Substitutions in a 90-residue minibinder against BioD

The target is the ATP-dependent dethiobiotin synthetase BioD from Eubacteriales.

Target sequence: MSKGIFITATGTDMGKTYISGLILKKLMDKGYNAGYYKAAISGAVKENGKFISSDAHYVNEVSGLNEDIDNIVSYMYESEVSPHLAQKIEGNKIDLNKIKSDYNNIKTKYDYVLVEGSGGIVCPIRYDDKCKIMLEDIIKMLELNVLVITKSSLGSINDTVLTCEYLKRKNINVEGIIMNGYQEDNILHVDNKNMIEELTGIDVIIKVKGDCEDMDISCENLLKLFK

Starting binder sequence: MFAPGLSRAELEASFRTQTVRYFRRKAELREEIADGRARYGRALAEGDPSRRGRRRRLMKRHYLGMLQRQLRRLIREFIQLIAEYRRLAA

The predicted pose of the binder on its target:
Amino acid sequence: MSKGIFITATGTDMGKTYISGLILKKLMDKGYNAGYYKAAISGAVKENGKFISSDAHYVNEVSGLNEDIDNIVSYMYESEVSPHLAQKIEGNKIDLNKIKSDYNNIKTKYDYVLVEGSGGIVCPIRYDDKCKIMLEDIIKMLELNVLVITKSSLGSINDTVLTCEYLKRKNINVEGIIMNGYQEDNILHVDNKNMIEELTGIDVIIKVKGDCEDMDISCENLLKLFK
Amino acid sequence: MFAPGLSRAELEASFRTQTVRYFRRKAELREEIADGRARYGRALAEGDPSRRGRRRRLMKRHYLGMLQRQLRRLIREFIQLIAEYRRLAA
């Protein structure tokens, strides 16, 4: 049976796409049948009637996934804004049934599916008079546990604790925290890690050392995060 | 962002604290970006045509872009903080 995990973050540009690529690269390089899904991408470029996304291209190339973007992304928008606004501007209305159907199709092809979120955790996906979809609604519908990506620098304690509290109040299980840009010899990063773990009760399971090409976690332990 | 109901002294102290945090984080990001540019530059100079070399260059370019976006966001948020401070202190 195919298993999945949802990647979210404390905010935009915290490393969701980079780390998604790392996870997939590690699994695929070891021969595991891992796939990728993202419900909505904004800021895509339309060329000859077909969407091109730098994020999707990155994930495909780094991991070796080699999927057509149309097979791994349900909604693509040209506007470089939050998903709910891009949808409002461009029309193509987001429907949870399509998202679930597309995710289920990917599950038929892959043993492990990584699902990347948009923005931080408090993220409107569609928000109009007829329909209100928040990112947590997608997570719950797909029945996924979450990994939370956060920065290692000053401010990470507050951002991470608030993100995890929001998820807890929504009854969404956080499997672990990933600290991006972590330096073992930086006392601030070490203290932030310890305080985050103490205050959330959730382990920092992966520390990503900048633009590294691998992660200090076994594939066995990485696969245990999927359900 | 400023807590509601601050005295003028409390507002000024909060702004000062947030300003110190901003400049510290900005310096850290600028250093990280400089380091990332050097690593990306070395990967380009290596010119490894293999799949490993292409993945390496792509990963370093992507990470550098992420850091640059973080810096732009940090600057934008600080400009907004200054505007809010001036309004509340007026």

All structures here are predicted, and every effect on binding is computed from their interfaces rather than measured.

1. The first candidate carries R21P in helix 1 of the starting binder, where the arginine rests against target L154. Computed binding goes up sharply, and the candidate becomes the current lead. The proline only grazes L154, but binder R24 now lies against that leucine, while binder M59 loses contact with target Y58. Since proline adds little contact of its own, the gain may come from removing a long, charged side chain at this spot and letting the helix settle differently beside L154.

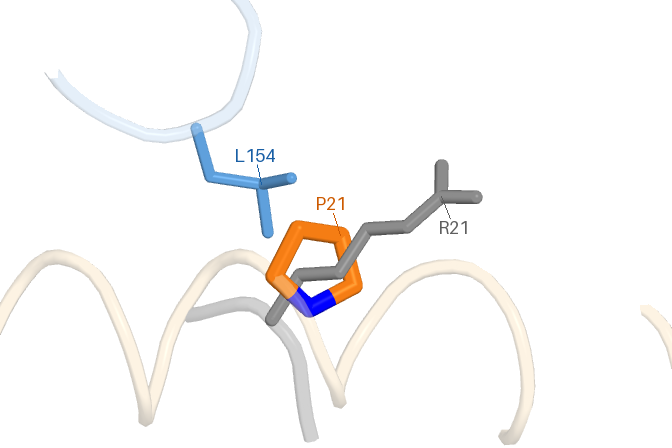
R21P beside target L154, with the old side chain in gray, the new one in orange and the target in blue. These views use one predicted model apiece and draw its polar contacts as dashes; the discussion ignores those that don't recur across predictions.

2. H62L replaces a histidine in helix 2 that sits against target T17, Y18 and Y58. The modelled interaction gets much weaker, and the substitution is dropped. The leucine finds no lasting partner, and the binder takes up a different pose. A flat, polar ring probably suits the two tyrosines and the threonine in a way that a branched aliphatic group cannot, and so helps to set the binder's position.

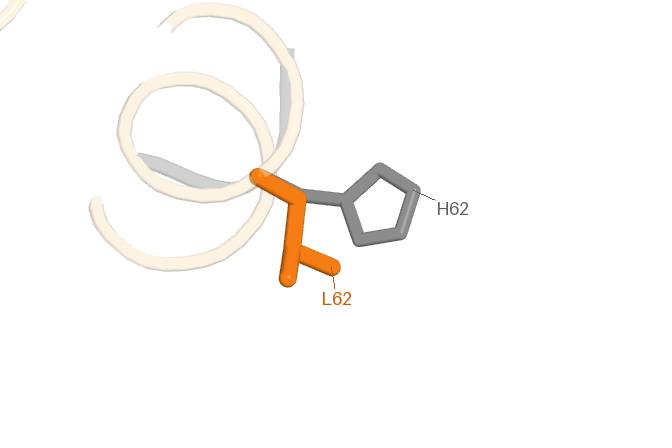
H62L, with the old binder laid onto the new pose and no target residue near enough to draw.

3. L29T changes a helix 1 leucine that has no consistent contact with the target. This candidate is inferior by the score and is set aside. The threonine makes no steady contact either, but binder R25 loses its hydrogen bond and packing with target S153. The effect is presumably indirect: threonine is smaller and less favorable in a helix than leucine, and may alter how helix 1 presents its other side chains.

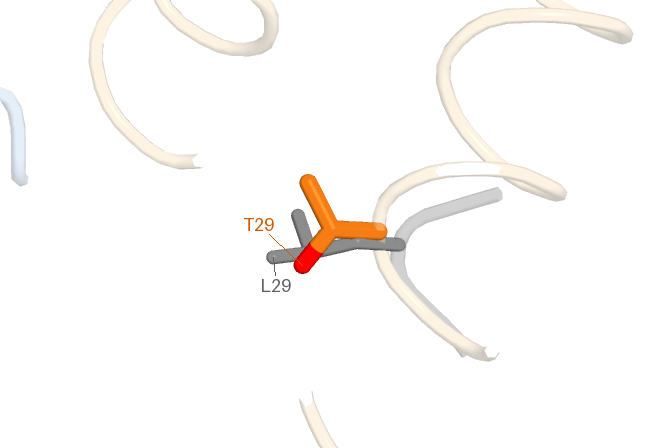
L29T, with no target residue within drawing distance.

4. R52E reverses the charge at a helix 2 position where the arginine has no regular partner on the target. The result is expected to be a stronger binder and becomes the current lead. The contacts do not explain the gain, since the glutamate lies near the like-charged target D29. Elsewhere, binder R25 is no longer close to the positive target K151, but binder R24 loosens from target L154 and binder Y63 loses a hydrogen bond to target N180. One possibility is that an acid offsets the crowded positive charge in this arginine-rich stretch of the binder.

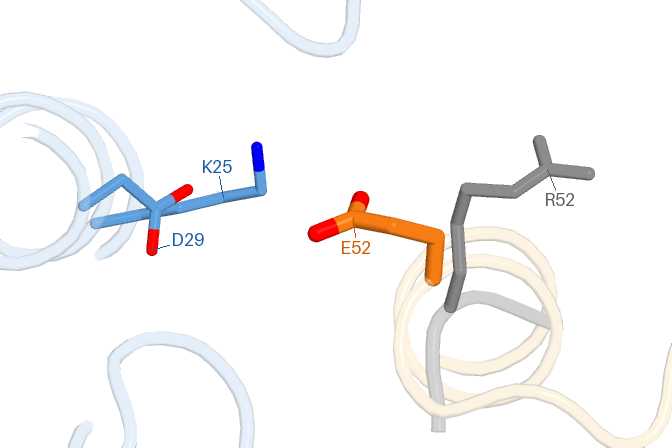
R52E shown with target K25 and D29.

5. R55D alters a helix 2 arginine that forms a salt bridge with target D29, hydrogen bonds to the backbone of target V62 and S63, and lies against the like-charged target K25. Computed binding goes down steeply, so the current lead stands. The aspartate forms a salt bridge with K25 but keeps none of the arginine's other bonds. Binder M59 and Y63 regain contact with target Y58 and N180, respectively, while binder R25 leaves target S153. A short acid may be poorly accommodated near the target's D29 and backbone carbonyls, at a cost that the new ion pair does not repay.

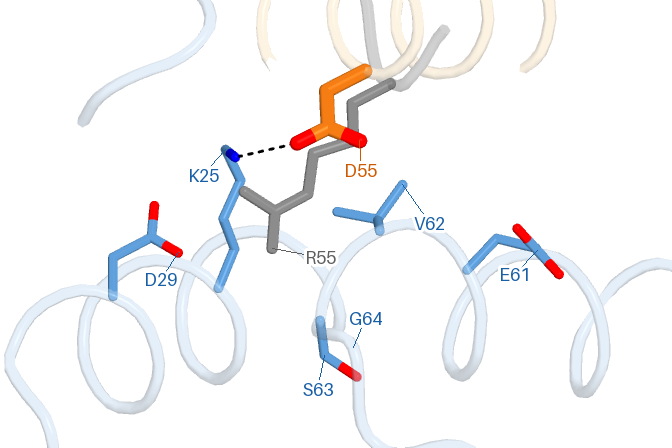
R55D among target K25, D29, E61, V62, S63 and G64.

6. P21D/R24L/R25M/R55I involves both helices. In the current lead, P21 and R24 only brush target L154, R25 rests on target S153, and R55 engages target K25, D29 and the backbone of V62 and S63. The modelled interaction gets stronger, and all four substitutions are carried forward. Binder D21, L24 and M25 now gather around L154, and I55 lies against target K25 and V62. Binder E28 gains a hydrogen bond to target H189 and binder Y63 one to target N180, although binder M59 loses contact with target K25. Nonpolar side chains plausibly suit a leucine, a valine and a lysine's aliphatic stem better than arginines do, but no single substitution can be given the credit.

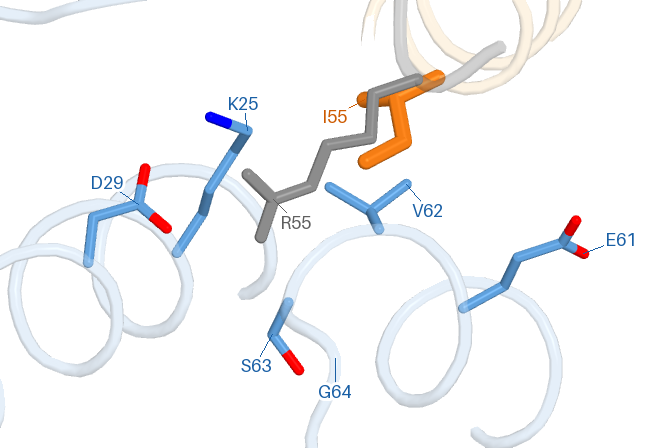
R55I with target K25, D29 and the stretch from E61 to G64.

7. D21F puts an aromatic ring in place of the helix 1 aspartate that contacts target L154. Computed binding is essentially unchanged, and D21 stays. The phenylalanine leans on the same leucine. That such different side chains perform alike suggests a tolerant position, perhaps because binder L24 and M25 already supply the nonpolar contact there.

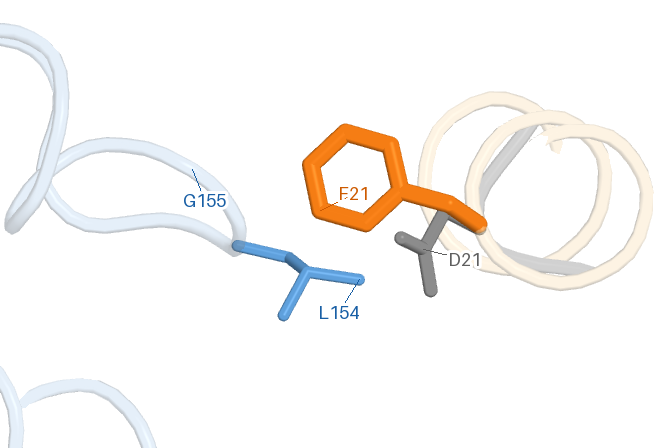
D21F next to target L154 and G155.

8. R39H replaces a helix 1 arginine that lies against target D211 and forms a salt bridge with it. By the score, the candidate is level with the current lead, which is retained. The histidine still reaches D211 and makes a hydrogen bond to it. A shorter polar partner for the carboxylate seems sufficient, possibly because binder K60 also pairs with that charge.

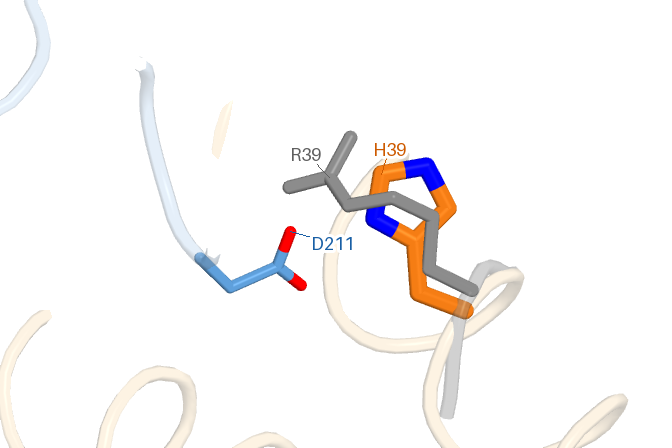
R39H and target D211.

9. R51I changes a helix 2 arginine that only skims target E61, V62, S63 and G64. The candidate is expected to be a far weaker binder and is not kept. The prediction no longer places the binder reliably, so no new contacts can be assigned. The arginine's faint contacts do not account for so large a loss, though its charge may matter at longer range, for example toward target E61.

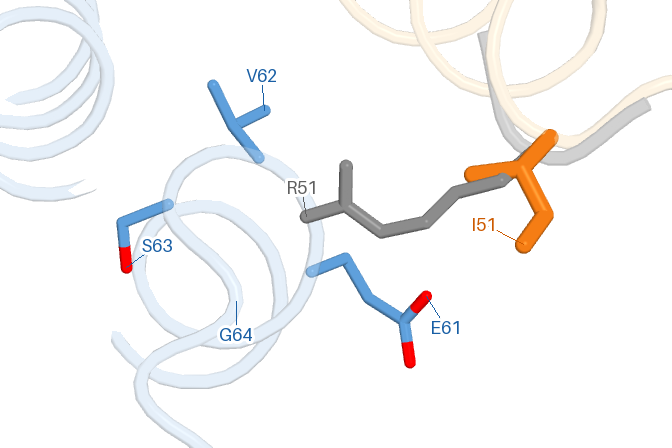
R51I alongside target E61, V62, S63 and G64.

10. L58M exchanges one nonpolar side chain for another in helix 2, where the leucine nestles against target Y58, E61 and V62. The modelled interaction holds steady, and the leucine is retained. Of those three partners, methionine keeps only E61, while binder Y63 gains a hydrogen bond to the backbone of target G181. These changes may offset each other, or the position may simply accept nonpolar groups of similar size.

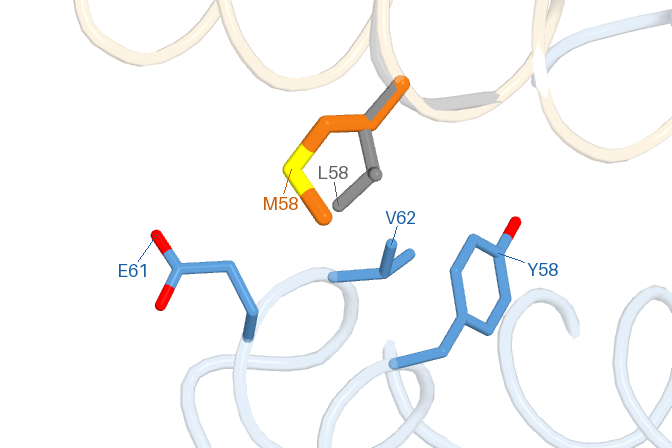
Binder L58M with target Y58, E61 and V62.

11. R51L/R56W/H62R/Y63T changes four residues of helix 2. Binder R51 lightly touches target E61 through G64, and R56 forms a salt bridge with target E213. Binder H62 sits against target T17, Y18 and Y58, while Y63 contacts target Y18, N180, G210 and D211, with a hydrogen bond to N180. The candidate is far inferior by the score and is discarded. No dependable binding pose emerges. Losing two rings and a salt bridge together probably removes much of what locates the helix, but the change at position 51 could also contribute, and the effects cannot be separated.

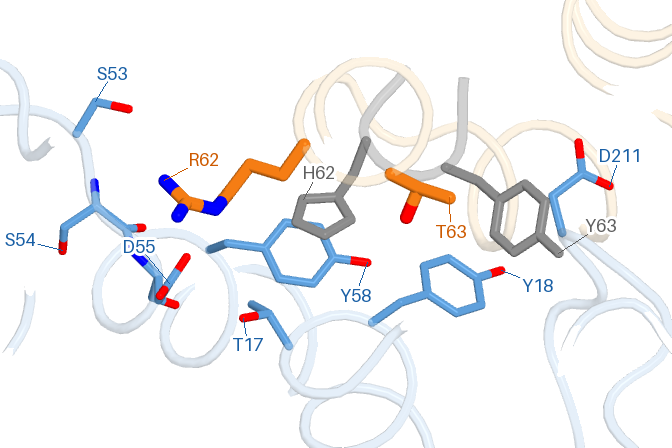
Y63T and H62R, with the variant laid onto the earlier design's pose, near target residues including T17, Y18, Y58 and D211.

12. In E28Y/E52W/R56K/Y63T, the outgoing E28 hydrogen bonds to target H189, E52 has no stable contact, R56 pairs with target E213, and Y63 spans target Y18, N180, G210 and D211. Computed binding goes down by a wide margin, and none of the four is kept. The binder moves to another pose, in which none of the new side chains holds a steady contact. The loss of several polar anchors may have released the original arrangement, although the share of each substitution is unknown.

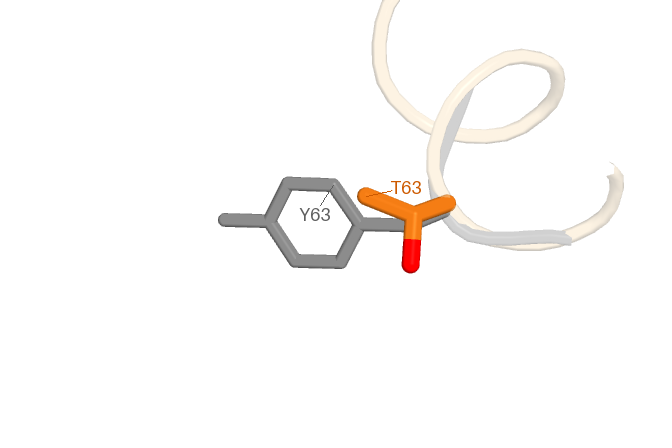
Y63T, with the old binder laid onto the new pose and no target residue close enough to show.

13. Y63W enlarges the helix 2 ring that lies among target Y18, N180, G210 and D211 and hydrogen bonds to N180. The candidate is expected to bind about as well as the current lead, so the tyrosine stays. Tryptophan keeps all of those neighbors and also reaches target G181, but lacks the hydrogen bond. Broad aromatic packing appears able to make up for the missing hydroxyl.

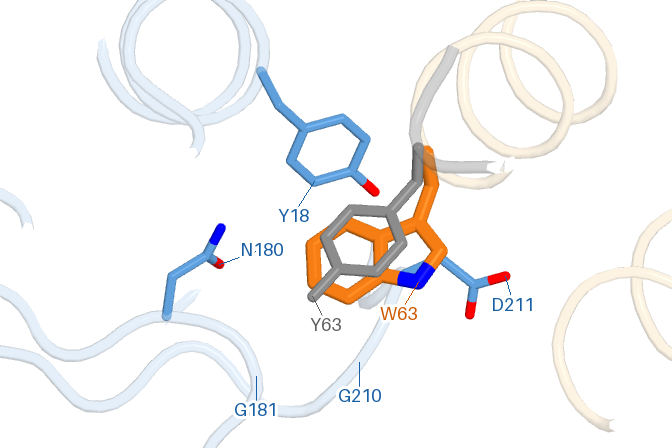
Y63W among target Y18, N180, G181, G210 and D211.

14. H62I places a beta-branched side chain where the binder's histidine meets target T17, Y18 and Y58. A much weaker modelled interaction results, and the histidine is retained. The binder cannot be positioned on the target with any certainty. Taken with candidate 2, this suggests that hydrophobic bulk alone does not satisfy the site, and that the histidine's flat shape, its polarity or both are needed.

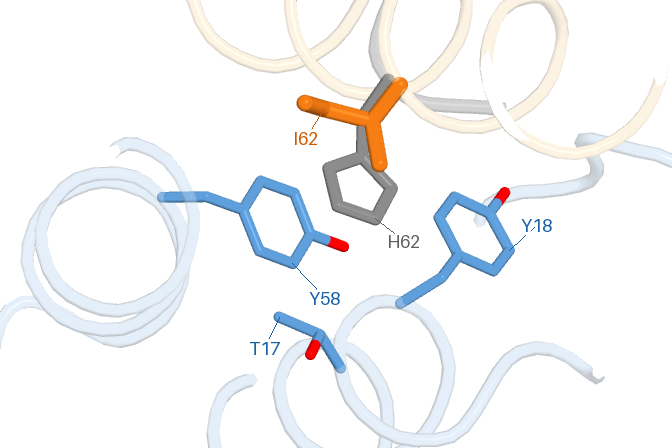
H62I with target T17, Y18 and Y58.

15. Y63T, this time alone, removes the ring that contacts target Y18, N180, G210 and D211. The candidate is expected to be a weaker binder and is not adopted. Threonine reaches only Y18. Binder R39 gains contact with G210 but loses its salt bridge to D211, binder K60 loses its hydrogen bond to the D211 backbone, and binder D21 parts from target L154. A large ring therefore seems to support neighboring interactions as well as making its own. The loss is smaller than in candidates 11 and 12, implying that their other substitutions add to the damage.

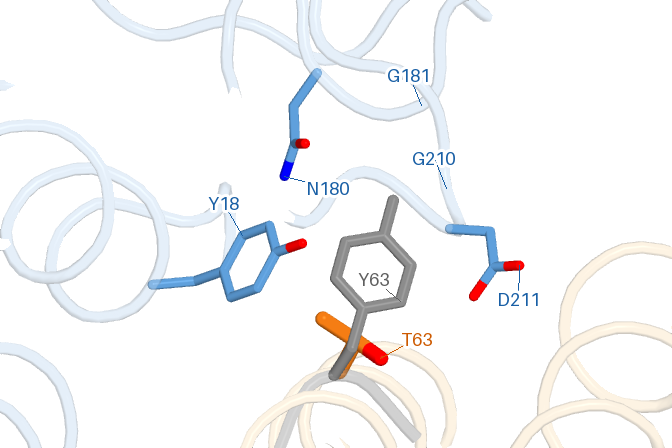
Y63T shown with target Y18, N180, G181, G210 and D211.

16. R39H/K60R/Y63E/R69K alters three charged contacts and the same tyrosine. Binder R39 forms a salt bridge with target D211, K60 with target D211 and E213, and R69 with target D13. K60 also hydrogen bonds to the D211 backbone, and Y63 fills the space by target Y18, N180, G210 and D211. Computed binding falls greatly, and the current lead is unchanged. The prediction settles on no trustworthy pose. R39H alone is neutral in candidate 8, and the changes at 60 and 69 preserve charge, so an acid replacing the ring near D211 is a reasonable suspect, although no candidate isolates it.

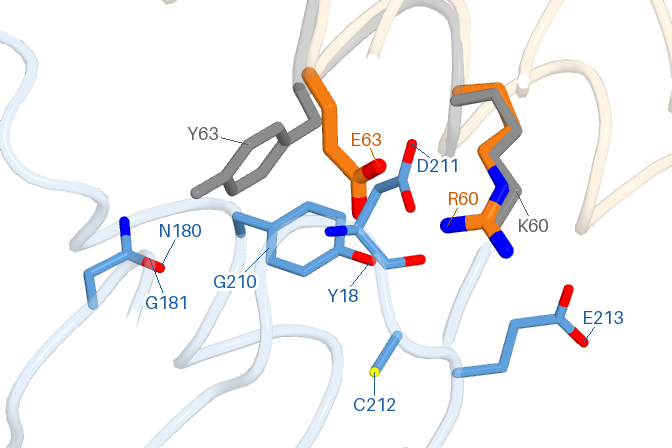
Y63E and K60R, with the variant laid onto the earlier design's pose, near target residues including Y18, N180, D211 and E213.

The best design overall is candidate 6, which differs from the start by R21D/R24L/R25M/R52E/R55I. It is far superior to the starting binder by the score, and its interface is predicted with confidence.

Final binder sequence: MFAPGLSRAELEASFRTQTVDYFLMKAELREEIADGRARYGRALAEGDPSREGRIRRLMKRHYLGMLQRQLRRLIREFIQLIAEYRRLAA

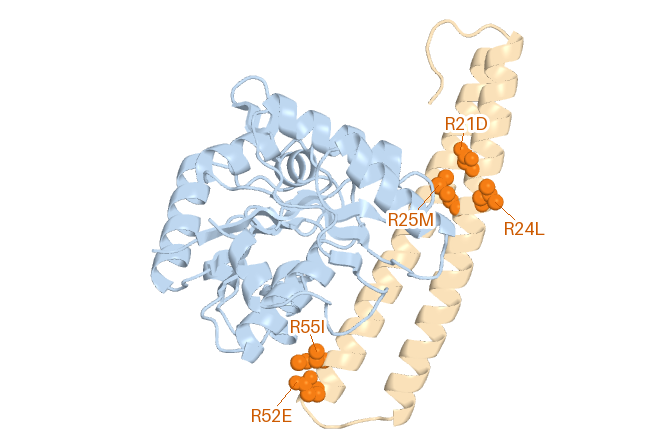
The whole final complex, with the target in pale blue, the binder in pale orange and the side chains that differ from the start as orange spheres.

The predictions favor a binder whose helix 2 presents two rings around target Y18. Binder position 62 does best with histidine, which also meets target T17 and Y58, and position 63 calls for a large aromatic residue, tyrosine or tryptophan, reaching target N180, G210 and D211. Beside them, the best design places nonpolar side chains at 55, 58 and 59 around target V62. On helix 1, it covers target L154 with leucine and methionine at 24 and 25, while position 21 accepts either aspartate or phenylalanine.

Polar contacts complete the modelled interface. Binder R39, R56 and K60 face the acidic target pair D211 and E213, with histidine also serving at 39, and binder E28 hydrogen bonds to target H189. Binder M66, R69, Q70 and R73 surround target D13, although none of these four is varied alone. The predictions also favor leucine at binder position 29, arginine at 51 and glutamate at 52, despite their scant direct contact. They disfavor arginine at 21, aspartate at 55, an aliphatic residue at 62 and a small side chain at 63.